Fitting an antibody to a helix, a strand and the groove between them

The surface in question is a mixed one: an oily helix face beside a pair of strands, with acidic and polar side chains scattered between. It belongs to the nascent polypeptide-associated complex protein from Sulfolobaceae, part of a family known for meeting new protein chains as they leave the ribosome. The binder is an antibody Fv, a VH paired with a VL. All structures and outcomes here are computed by a prediction model; none has been confirmed by experiment.

Target sequence: MKPKPSQFKNLERMLGLKTEQLDAVKVTIELKDKILIIENPTVIKMIAQGQEIYSVIGEAKEAQKEEPKVEIKDEDVKFVMEQTGKGEQEVKEALQKANGDIAKAILLLTGQET
Starting VH and VL: VH: QVKLVQSGAEVKKPGASVKVSCKASGYISPRLVIAWVRQAPGQGLEWIGEILPSKGLTNYAQKFQGRATMTADTSTSTVYMELSSLRSEDTAVYYCARVEVLSQGMDVWGQGTTVTVSS VL: DIQMTQSPSSLSASVGDRVTITCQASQDIYYKLNWYQQKPGKAPKLLIYYAKALESGVPSRFSGSGSGTDYTFTISSLQPEDIATYYCQQAYGDESTFGGGTKVEIK

Backbone model:
Amino acid sequence: MKPKPSQFKNLERMLGLKTEQLDAVKVTIELKDKILIIENPTVIKMIAQGQEIYSVIGEAKEAQKEEPKVEIKDEDVKFVMEQTGKGEQEVKEALQKANGDIAKAILLLTGQET
Amino acid sequence: QVKLVQSGAEVKKPGASVKVSCKASGYISPRLVIAWVRQAPGQGLEWIGEILPSKGLTNYAQKFQGRATMTADTSTSTVYMELSSLRSEDTAVYYCARVEVLSQGMDVWGQGTTVTVSS
Amino acid sequence: DIQMTQSPSSLSASVGDRVTITCQASQDIYYKLNWYQQKPGKAPKLLIYYAKALESGVPSRFSGSGSGTDYTFTISSLQPEDIATYYCQQAYGDESTFGGGTKVEIK
Repeated sequence: MKPKPSQFKNLERMLGLKTEQLDAVKVTIELKDKILIIENPTVIKMIAQGQEIYSVIGEAKEAQKEEPKVEIKDEDVKFVMEQTGKGEQEVKEALQKANGDIAKAILLLTGQET
Repeated sequence: QVKLVQSGAEVKKPGASVKVSCKASGYISPRLVIAWVRQAPGQGLEWIGEILPSKGLTNYAQKFQGRATMTADTSTSTVYMELSSLRSEDTAVYYCARVEVLSQGMDVWGQGTTVTVSS
Repeated sequence: DIQMTQSPSSLSASVGDRVTITCQASQDIYYKLNWYQQKPGKAPKLLIYYAKALESGVPSRFSGSGSGTDYTFTISSLQPEDIATYYCQQAYGDESTFGGGTKVEIK
């Protein structure tokens, strides 16, 4: 029996597989410490027995993760300024480095080790 | 690694049949698919069909439907292609090849079997 | 079935030349196109699958491109060992079909 032509050819039916090319412009793989970027990849989605497998073909390039920006509250800035005697800009920078942790920011501003 | 070894050369008269064997050795996946491709002297490649031995499923090119028969003996890891009602234009080298699932390309080939049909 | 028109049927080029071979399918084959190299008396060897992906161990001077019905195989710098006949193969239809082949020679 010969099925009609489609994205799923007869070999795929014989093997119980479904394949589909995804028209991707970029694949990004976020690792714990870095990002891999594959530009203009060939991406093939395969469905086998209810499981999805994505095959990505292309040259990967490493990139560094961007640091998330933490919202710094004005009351926290004022509190740290009061506790340390430091200026507003210096306190804001310390709070950003401490990821919003007031105790850590105070330690950074008083010369304590990180 | 998979290796494909085919049976030896055959000389046949018009109207006869030929049965070519293809034995797979090495690790044999239950998803093994074997395609058959022929090449007449000085000519290009012609796809005949394919077989999935684990399920006994076959797919033949329309040109060969009714003349080609593919079978498998899983106990010996051997696939067979039989071509009936031979004619002089069936003179060719017959190849078996493994079809790789992701690429759907033939990545391992047998050495070829020469079949000569002459009166 | 899907017809594959491969051109040219033969070509002659110098070592170091860029060589281009084309295949045109009678309908869209959705990148399911493979390229093979065959040397005289030998079985074909898969070089490129899914239009542009190199098979393991294939030198980087070989490349593939294209989409839809139009596909291209390129040897960026022809080497003496590249003398062979090259075939495209569509793997999309109910039946697979090959192009007519391109014989590559050194002049």

Residues are numbered sequentially along each chain. In the starting model, VH covers the target's helix: Val33, Glu50, Leu52, Leu57 and Val101 pack on Leu11, Met14 or Leu15, while Leu102 reaches the strand residues Ile44 and Ser55. VL covers the strands, with Tyr31 on Gln21, Tyr49 on Ile57 and Tyr50 on Ile44. VL Lys32 forms a salt bridge with the target's Glu12. Each design below is compared with the parent sequence, the best one so far, and replaces it only if it ranks higher.

1. The first design paired VH p.Thr58Asn in CDR-H2 with VL p.Tyr50Asp in CDR-L2. It underperformed the parent sequence in silico, so the parent stayed. VH Thr58 had only grazed the target's Met14, whereas VL Tyr50 packed on Ile44. Neither new residue was placed with confidence. A small, charged Asp is probably a poor match for oily Ile44, though the two swaps were not separated.

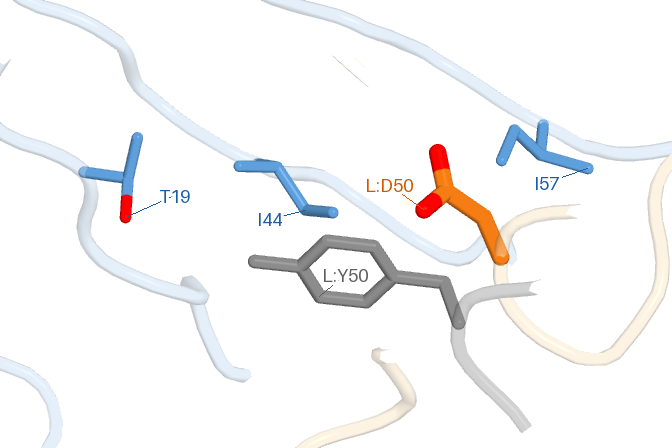
VL p.Tyr50Asp with the target's Thr19, Ile44 and Ile57; the old side chain is gray, the new one orange and the target's residues blue. These views use one predicted model apiece and draw its polar contacts as dashes; the discussion ignores those that don't recur across predictions.

2. Next came three swaps: VH p.Glu50Gly in CDR-H2, VH p.Val101Phe in CDR-H3 and VL p.Lys32Met in CDR-L1. Together they were predicted to be deleterious, and the parent sequence was kept. Before the change, Glu50 packed on the target's Met14, Val101 packed on Leu15, and Lys32 held its salt bridge to Glu12 plus a hydrogen bond to Thr19. The model could not place the replacements reliably. Methionine carries no charge, so losing the salt bridge may have contributed, but the blame cannot be divided.

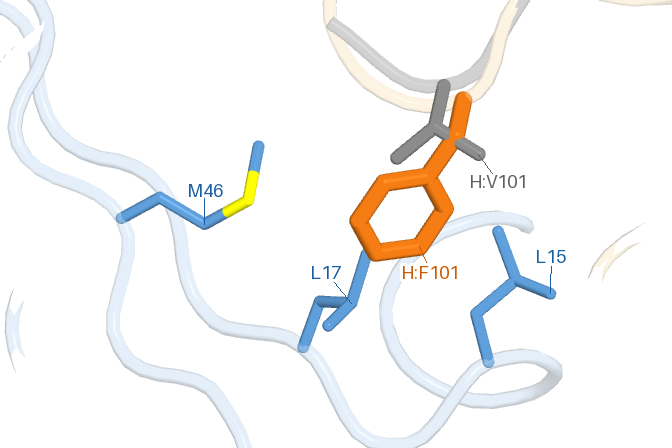
VH p.Val101Phe, laid onto the earlier design's pose, with the target's Leu15, Leu17 and Met46.

3. A single swap, VL p.Tyr30Arg in CDR-L1, was predicted to be neutral. The parent sequence did not change. Neither the tyrosine nor the arginine made a lasting contact with the target, which probably explains why even a large change in charge and shape had little effect.

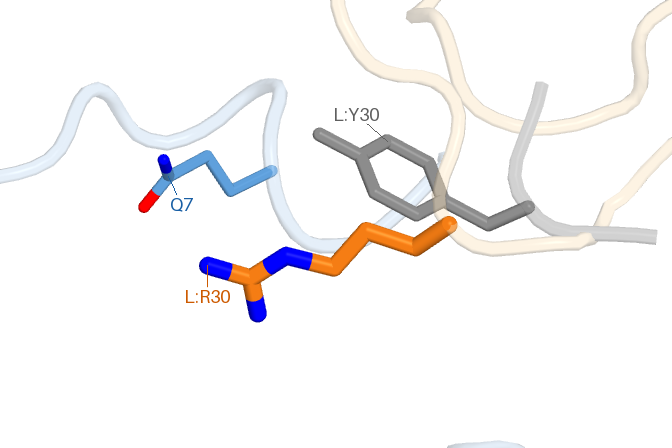
VL p.Tyr30Arg with the target's Gln7.

4. This design combined three VL swaps: p.Gln27Arg and p.Tyr31Glu in CDR-L1, and p.Tyr49Phe in the framework. The set came out level with the parent sequence, which was retained. Residue 27 had no steady contact before or after. At 31, tyrosine's packing on the target's Gln21 shrank to a light touch with glutamate. Phe49 still packed on Ile57, as Tyr49 had, presumably because the aromatic ring does most of the work there.

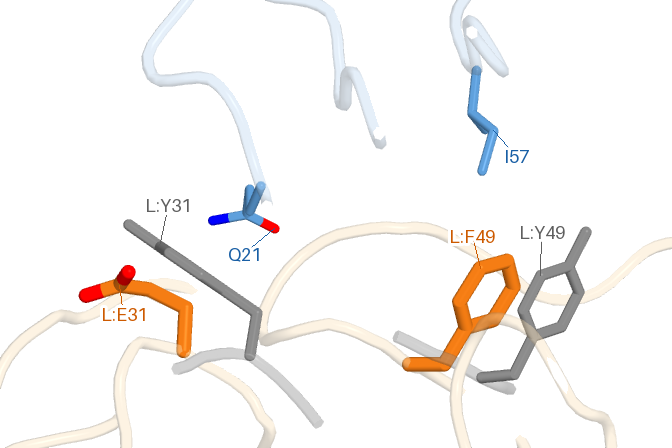
VL p.Tyr49Phe and p.Tyr31Glu with the target's Gln21 and Ile57.

5. VL p.Tyr50Trp, alone in CDR-L2, outperformed the parent sequence in silico and became the new parent. Tyr50 had packed only on the target's Ile44. Trp50 packed on Thr19, Glu20, Gln21 and Ile44, and its backbone hydrogen-bonded to Gln21. Elsewhere, VH Arg31 now packed on Leu15 and VL Lys52 hydrogen-bonded to the backbone of Pro41. Tryptophan's larger aromatic surface likely suits this stretch of strand.

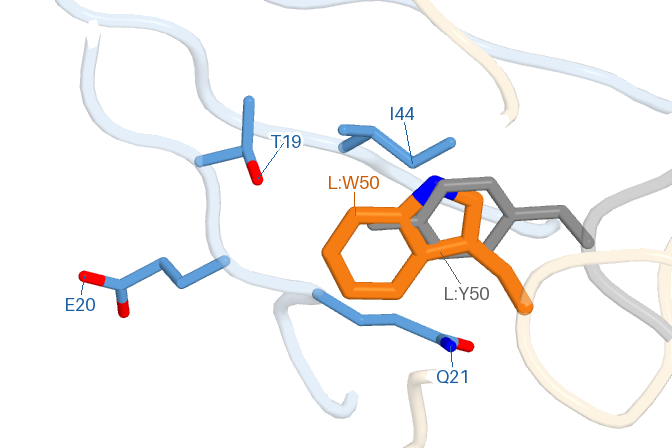
VL p.Tyr50Trp with the target's Thr19, Glu20, Gln21 and Ile44.

6. Here VH p.Gln104Leu in CDR-H3 was joined by VL p.Trp50Tyr in CDR-L2 and VL p.Ala91Ser in CDR-L3. The combination was predicted to be strongly deleterious, leaving the parent sequence in place. Leu104 kept the packing on the target's Leu11 but, having no polar group, lost glutamine's hydrogen bonds to Glu12 and Thr19. Tyr50 fell back to Ile44 alone, Ser91 lost a faint touch on Lys9, and VH Leu102 came away from Ile44 and Ser55. Which loss mattered most is unresolved.

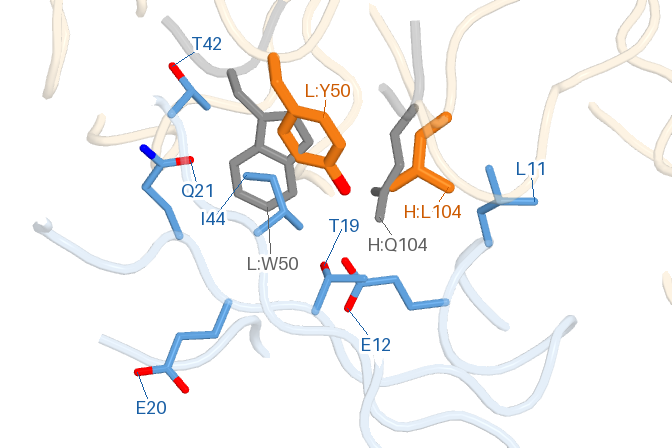
VL p.Trp50Tyr and VH p.Gln104Leu with the target's Leu11, Glu12, Thr19, Glu20, Gln21, Thr42 and Ile44.

7. VH p.Arg31Asn, a lone swap in CDR-H1, was predicted to be neutral, so the parent sequence carried on. Arginine had packed on the target's Leu15, and the shorter, uncharged asparagine did too. The positive charge therefore seems to add little beside this oily residue.

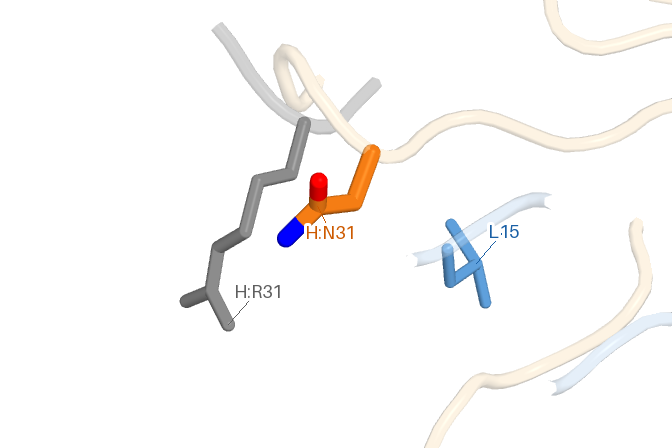
VH p.Arg31Asn with the target's Leu15.

8. Two neighbors in CDR-H2 changed together, VH p.Leu57Tyr and p.Thr58Phe, along with VL p.Tyr31Lys in CDR-L1. The trio was predicted to be beneficial and became the new parent sequence. Tyr57 kept leucine's packing on the target's Met14 and added Phe8. Thr58 had barely met Met14; Phe58 packed on Pro5, Ser6 and Gln7, with a backbone-to-backbone hydrogen bond to Phe8. Lys31 touched Gln21 and Asp23 only lightly, and VH Arg31 lost Leu15. The bulkier aromatic side chains in VH plausibly helped by covering more of the loop, but no swap was tested alone.

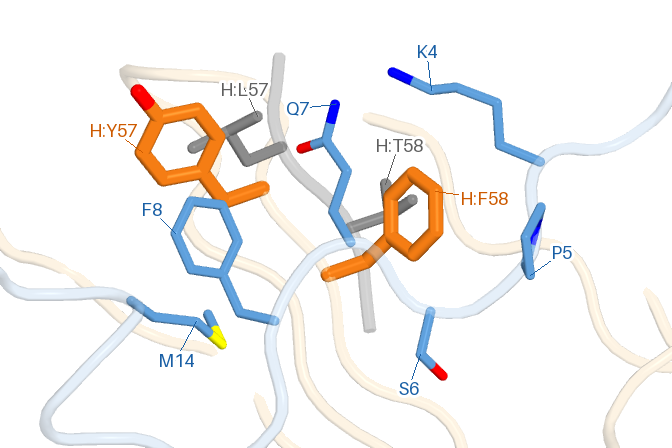
VH p.Thr58Phe and p.Leu57Tyr with the target's Lys4, Pro5, Ser6, Gln7, Phe8 and Met14.

9. VH p.Tyr57Leu in CDR-H2, VH p.Val101Ile in CDR-H3 and VL p.Trp50Tyr in CDR-L2 formed the next set. It underperformed by a wide margin in silico, and the parent sequence held. Leu57 still packed on the target's Phe8 and Met14. Ile101 kept Leu15 but lost Met46, while Tyr50 kept Gln21 and Ile44 but gave up Thr19, Glu20 and the backbone hydrogen bond to Gln21. The smaller aromatic at VL 50 is a likely contributor, though not a proven one.

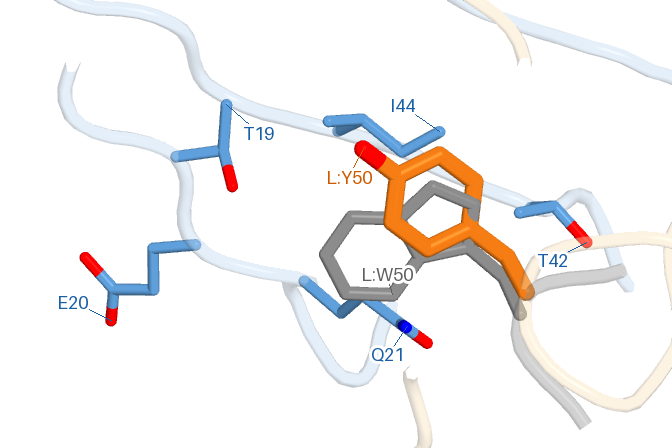
VL p.Trp50Tyr with the target's Thr19, Glu20, Gln21, Thr42 and Ile44.

10. VH p.Gln104Met, on its own in CDR-H3, was predicted to be neutral; the parent sequence stayed. Glutamine had packed on the target's Leu11 and hydrogen-bonded to Glu12 and Thr19. Methionine packed on Leu11 and Glu12 without those hydrogen bonds, and nearby VH Val99 lost Leu11. Greater oily contact may have roughly offset the lost polar ones.

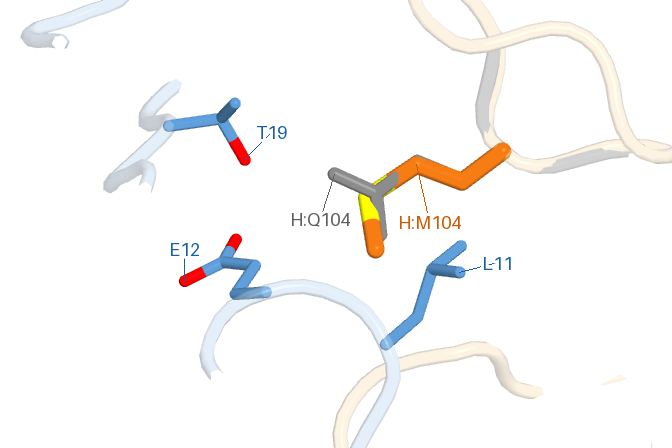
VH p.Gln104Met with the target's Leu11, Glu12 and Thr19.

11. This design joined VH p.Leu52Val in CDR-H2 to VL p.Ala53Leu in CDR-L2 and VL p.Tyr92Ala in CDR-L3. It was predicted to be strongly deleterious, and the parent sequence was kept. Yet Val52 still packed on the target's Met14 and Leu15, Leu53 added Ile57 to its packing on Thr42, and Ala92 grazed Asn10 just as Tyr92 had. Some neighboring contacts shifted: VH Asn59 lost its hydrogen bond to the backbone of Lys9, and VH Val99 lost Leu11. The contacts do not account for so large a drop.

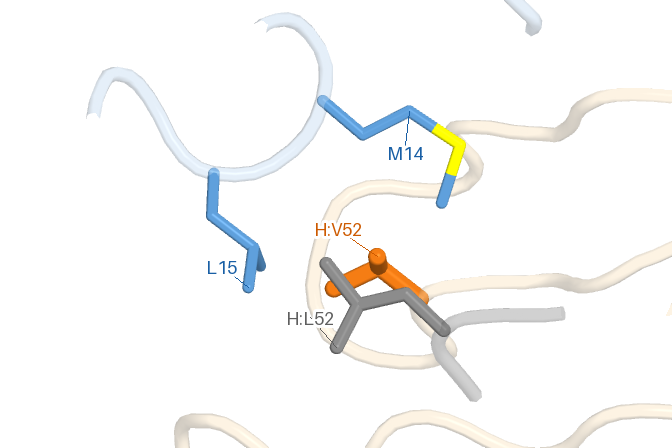
VH p.Leu52Val with the target's Met14 and Leu15.

12. VH p.Phe58Thr in CDR-H2 and VL p.Trp50Tyr in CDR-L2 were swapped together. The pair fell far below the parent sequence in silico, so neither was carried forward. Phe58's packing on the target's Pro5, Ser6 and Gln7 gave way to faint touches by threonine, and its backbone hydrogen bond with Phe8 went too. Tyr50 gained a hydrogen bond to Thr19 but lost Glu20 and the backbone bond to Gln21. Both positions lost aromatic bulk, a plausible cause that cannot be split between them.

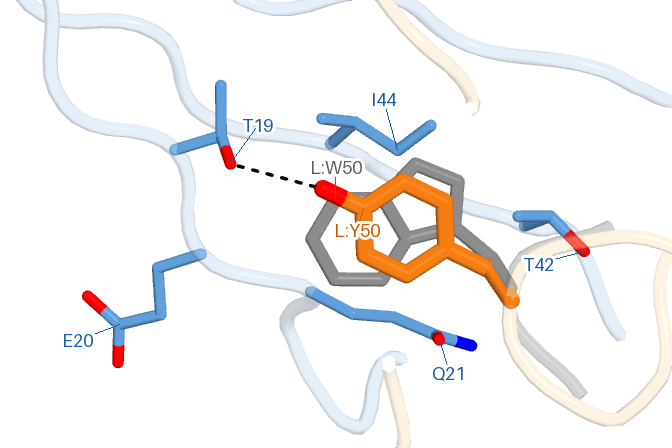
VL p.Trp50Tyr with the target's Thr19, Glu20, Gln21, Thr42 and Ile44.

13. VH p.Gln104Tyr in CDR-H3 was combined with VL p.Trp50Tyr in CDR-L2. Prediction put the pair far behind the parent sequence, which remained. Tyr104 kept the packing on the target's Leu11 and the hydrogen bonds to Glu12 and Thr19, and also packed on Glu12. Tyr50 again covered less than Trp50, losing Glu20 and the backbone bond to Gln21. The smaller ring at VL 50 is thus the likelier source of trouble, although the pair was not separated.

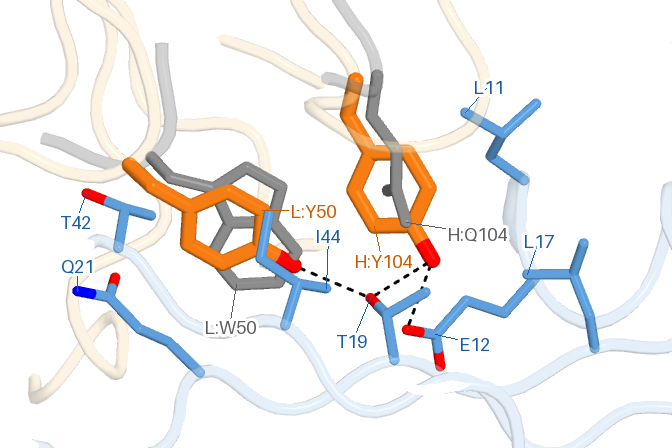
VL p.Trp50Tyr and VH p.Gln104Tyr with the target's Leu11, Glu12, Leu17, Thr19, Gln21, Thr42 and Ile44.

14. VH p.Leu52Pro and p.Asn59Arg, both in CDR-H2, accompanied VL p.Lys31Thr in CDR-L1. The set was predicted to be strongly deleterious, and the parent sequence stayed. Leu52 had packed on the target's Met14 and Leu15; Asn59 had packed on Phe8 and hydrogen-bonded to the backbone of Lys9; Lys31 had only brushed Gln21 and Asp23. None of the new residues could be placed with confidence, so the contacts cannot show which one did the damage. Arginine's positive charge near Lys9 is one possible cost.

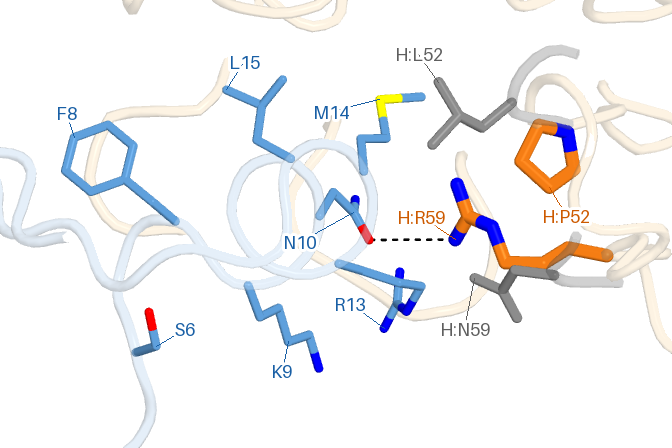
VH p.Asn59Arg and p.Leu52Pro with the target's Ser6, Phe8, Lys9, Asn10, Arg13, Met14 and Leu15.

15. VH p.Gln104Met in CDR-H3 returned, this time with VL p.Ala91Trp in CDR-L3. The pair outperformed the parent sequence in silico and replaced it. Met104 packed on the target's Leu11 and Leu15 in place of glutamine's hydrogen bonds, while Trp91 packed on Glu12, where Ala91 had no steady contact. Some contacts fell away, including VH Val101 on Leu15 and VH Leu102 on Ser55. Since Met104 alone had been neutral, the large Trp91 probably matters, either by itself or in partnership with Met104.

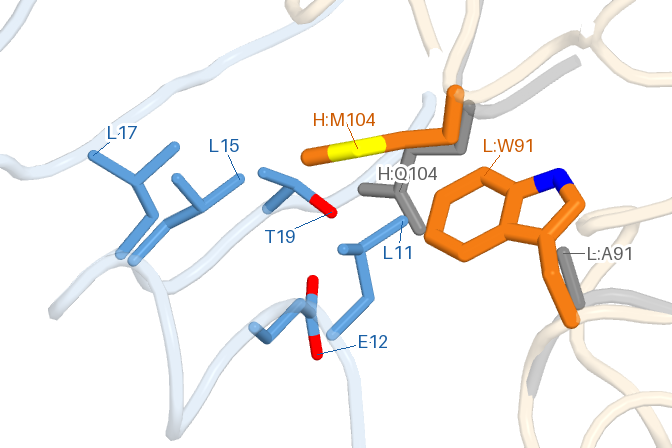
VH p.Gln104Met and VL p.Ala91Trp with the target's Leu11, Glu12, Leu15, Leu17 and Thr19.

That last design is the overall best. It carries VH Tyr57, Phe58 and Met104 with VL Lys31, Trp50 and Trp91, and is predicted to be far better than the start, with moderate confidence in its interface.

Final VH and VL: VH: QVKLVQSGAEVKKPGASVKVSCKASGYISPRLVIAWVRQAPGQGLEWIGEILPSKGYFNYAQKFQGRATMTADTSTSTVYMELSSLRSEDTAVYYCARVEVLSMGMDVWGQGTTVTVSS VL: DIQMTQSPSSLSASVGDRVTITCQASQDIYKKLNWYQQKPGKAPKLLIYWAKALESGVPSRFSGSGSGTDYTFTISSLQPEDIATYYCQQWYGDESTFGGGTKVEIK

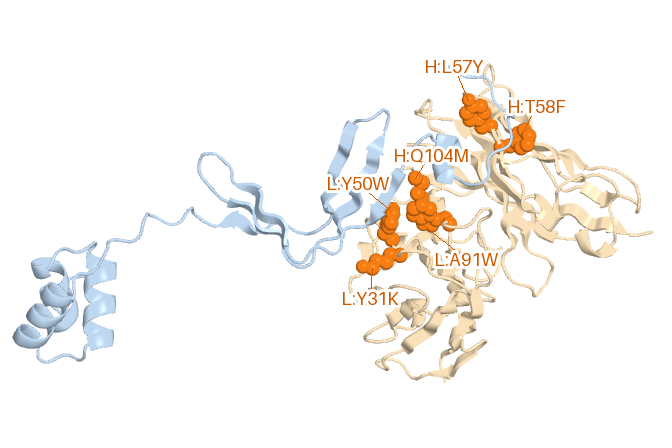
The whole final complex, target pale blue and binder pale orange, with the side chains that differ from the start shown as orange spheres.

What does this target want from a binder? The predictions favor a broad aromatic at VL 50, lying on Thr19, Glu20, Gln21 and Ile44. Tryptophan there is the best-supported choice: it helped alone, and every design that returned it to tyrosine fell sharply, though always with other swaps. Aspartate also fared poorly, in a pair.

On the helix side, the predictions favor keeping VH Leu52 against Met14 and Leu15; designs with valine or proline there dropped, but never in isolation. Large aromatics at VH 57 and 58 go with better coverage of Phe8 and the loop before it, again as a group. VH 104 tolerates methionine, which came through best beside VL Trp91 on Glu12.

VL Lys32 is worth keeping for its salt bridge to Glu12, and VH Asn59 for its hydrogen bond to the backbone of Lys9, although the evidence for both comes from combined swaps. VL 30 and VH 31 look freer to vary. Above all, the predictions advise against trimming the aromatic at VL 50 or putting a negative charge there.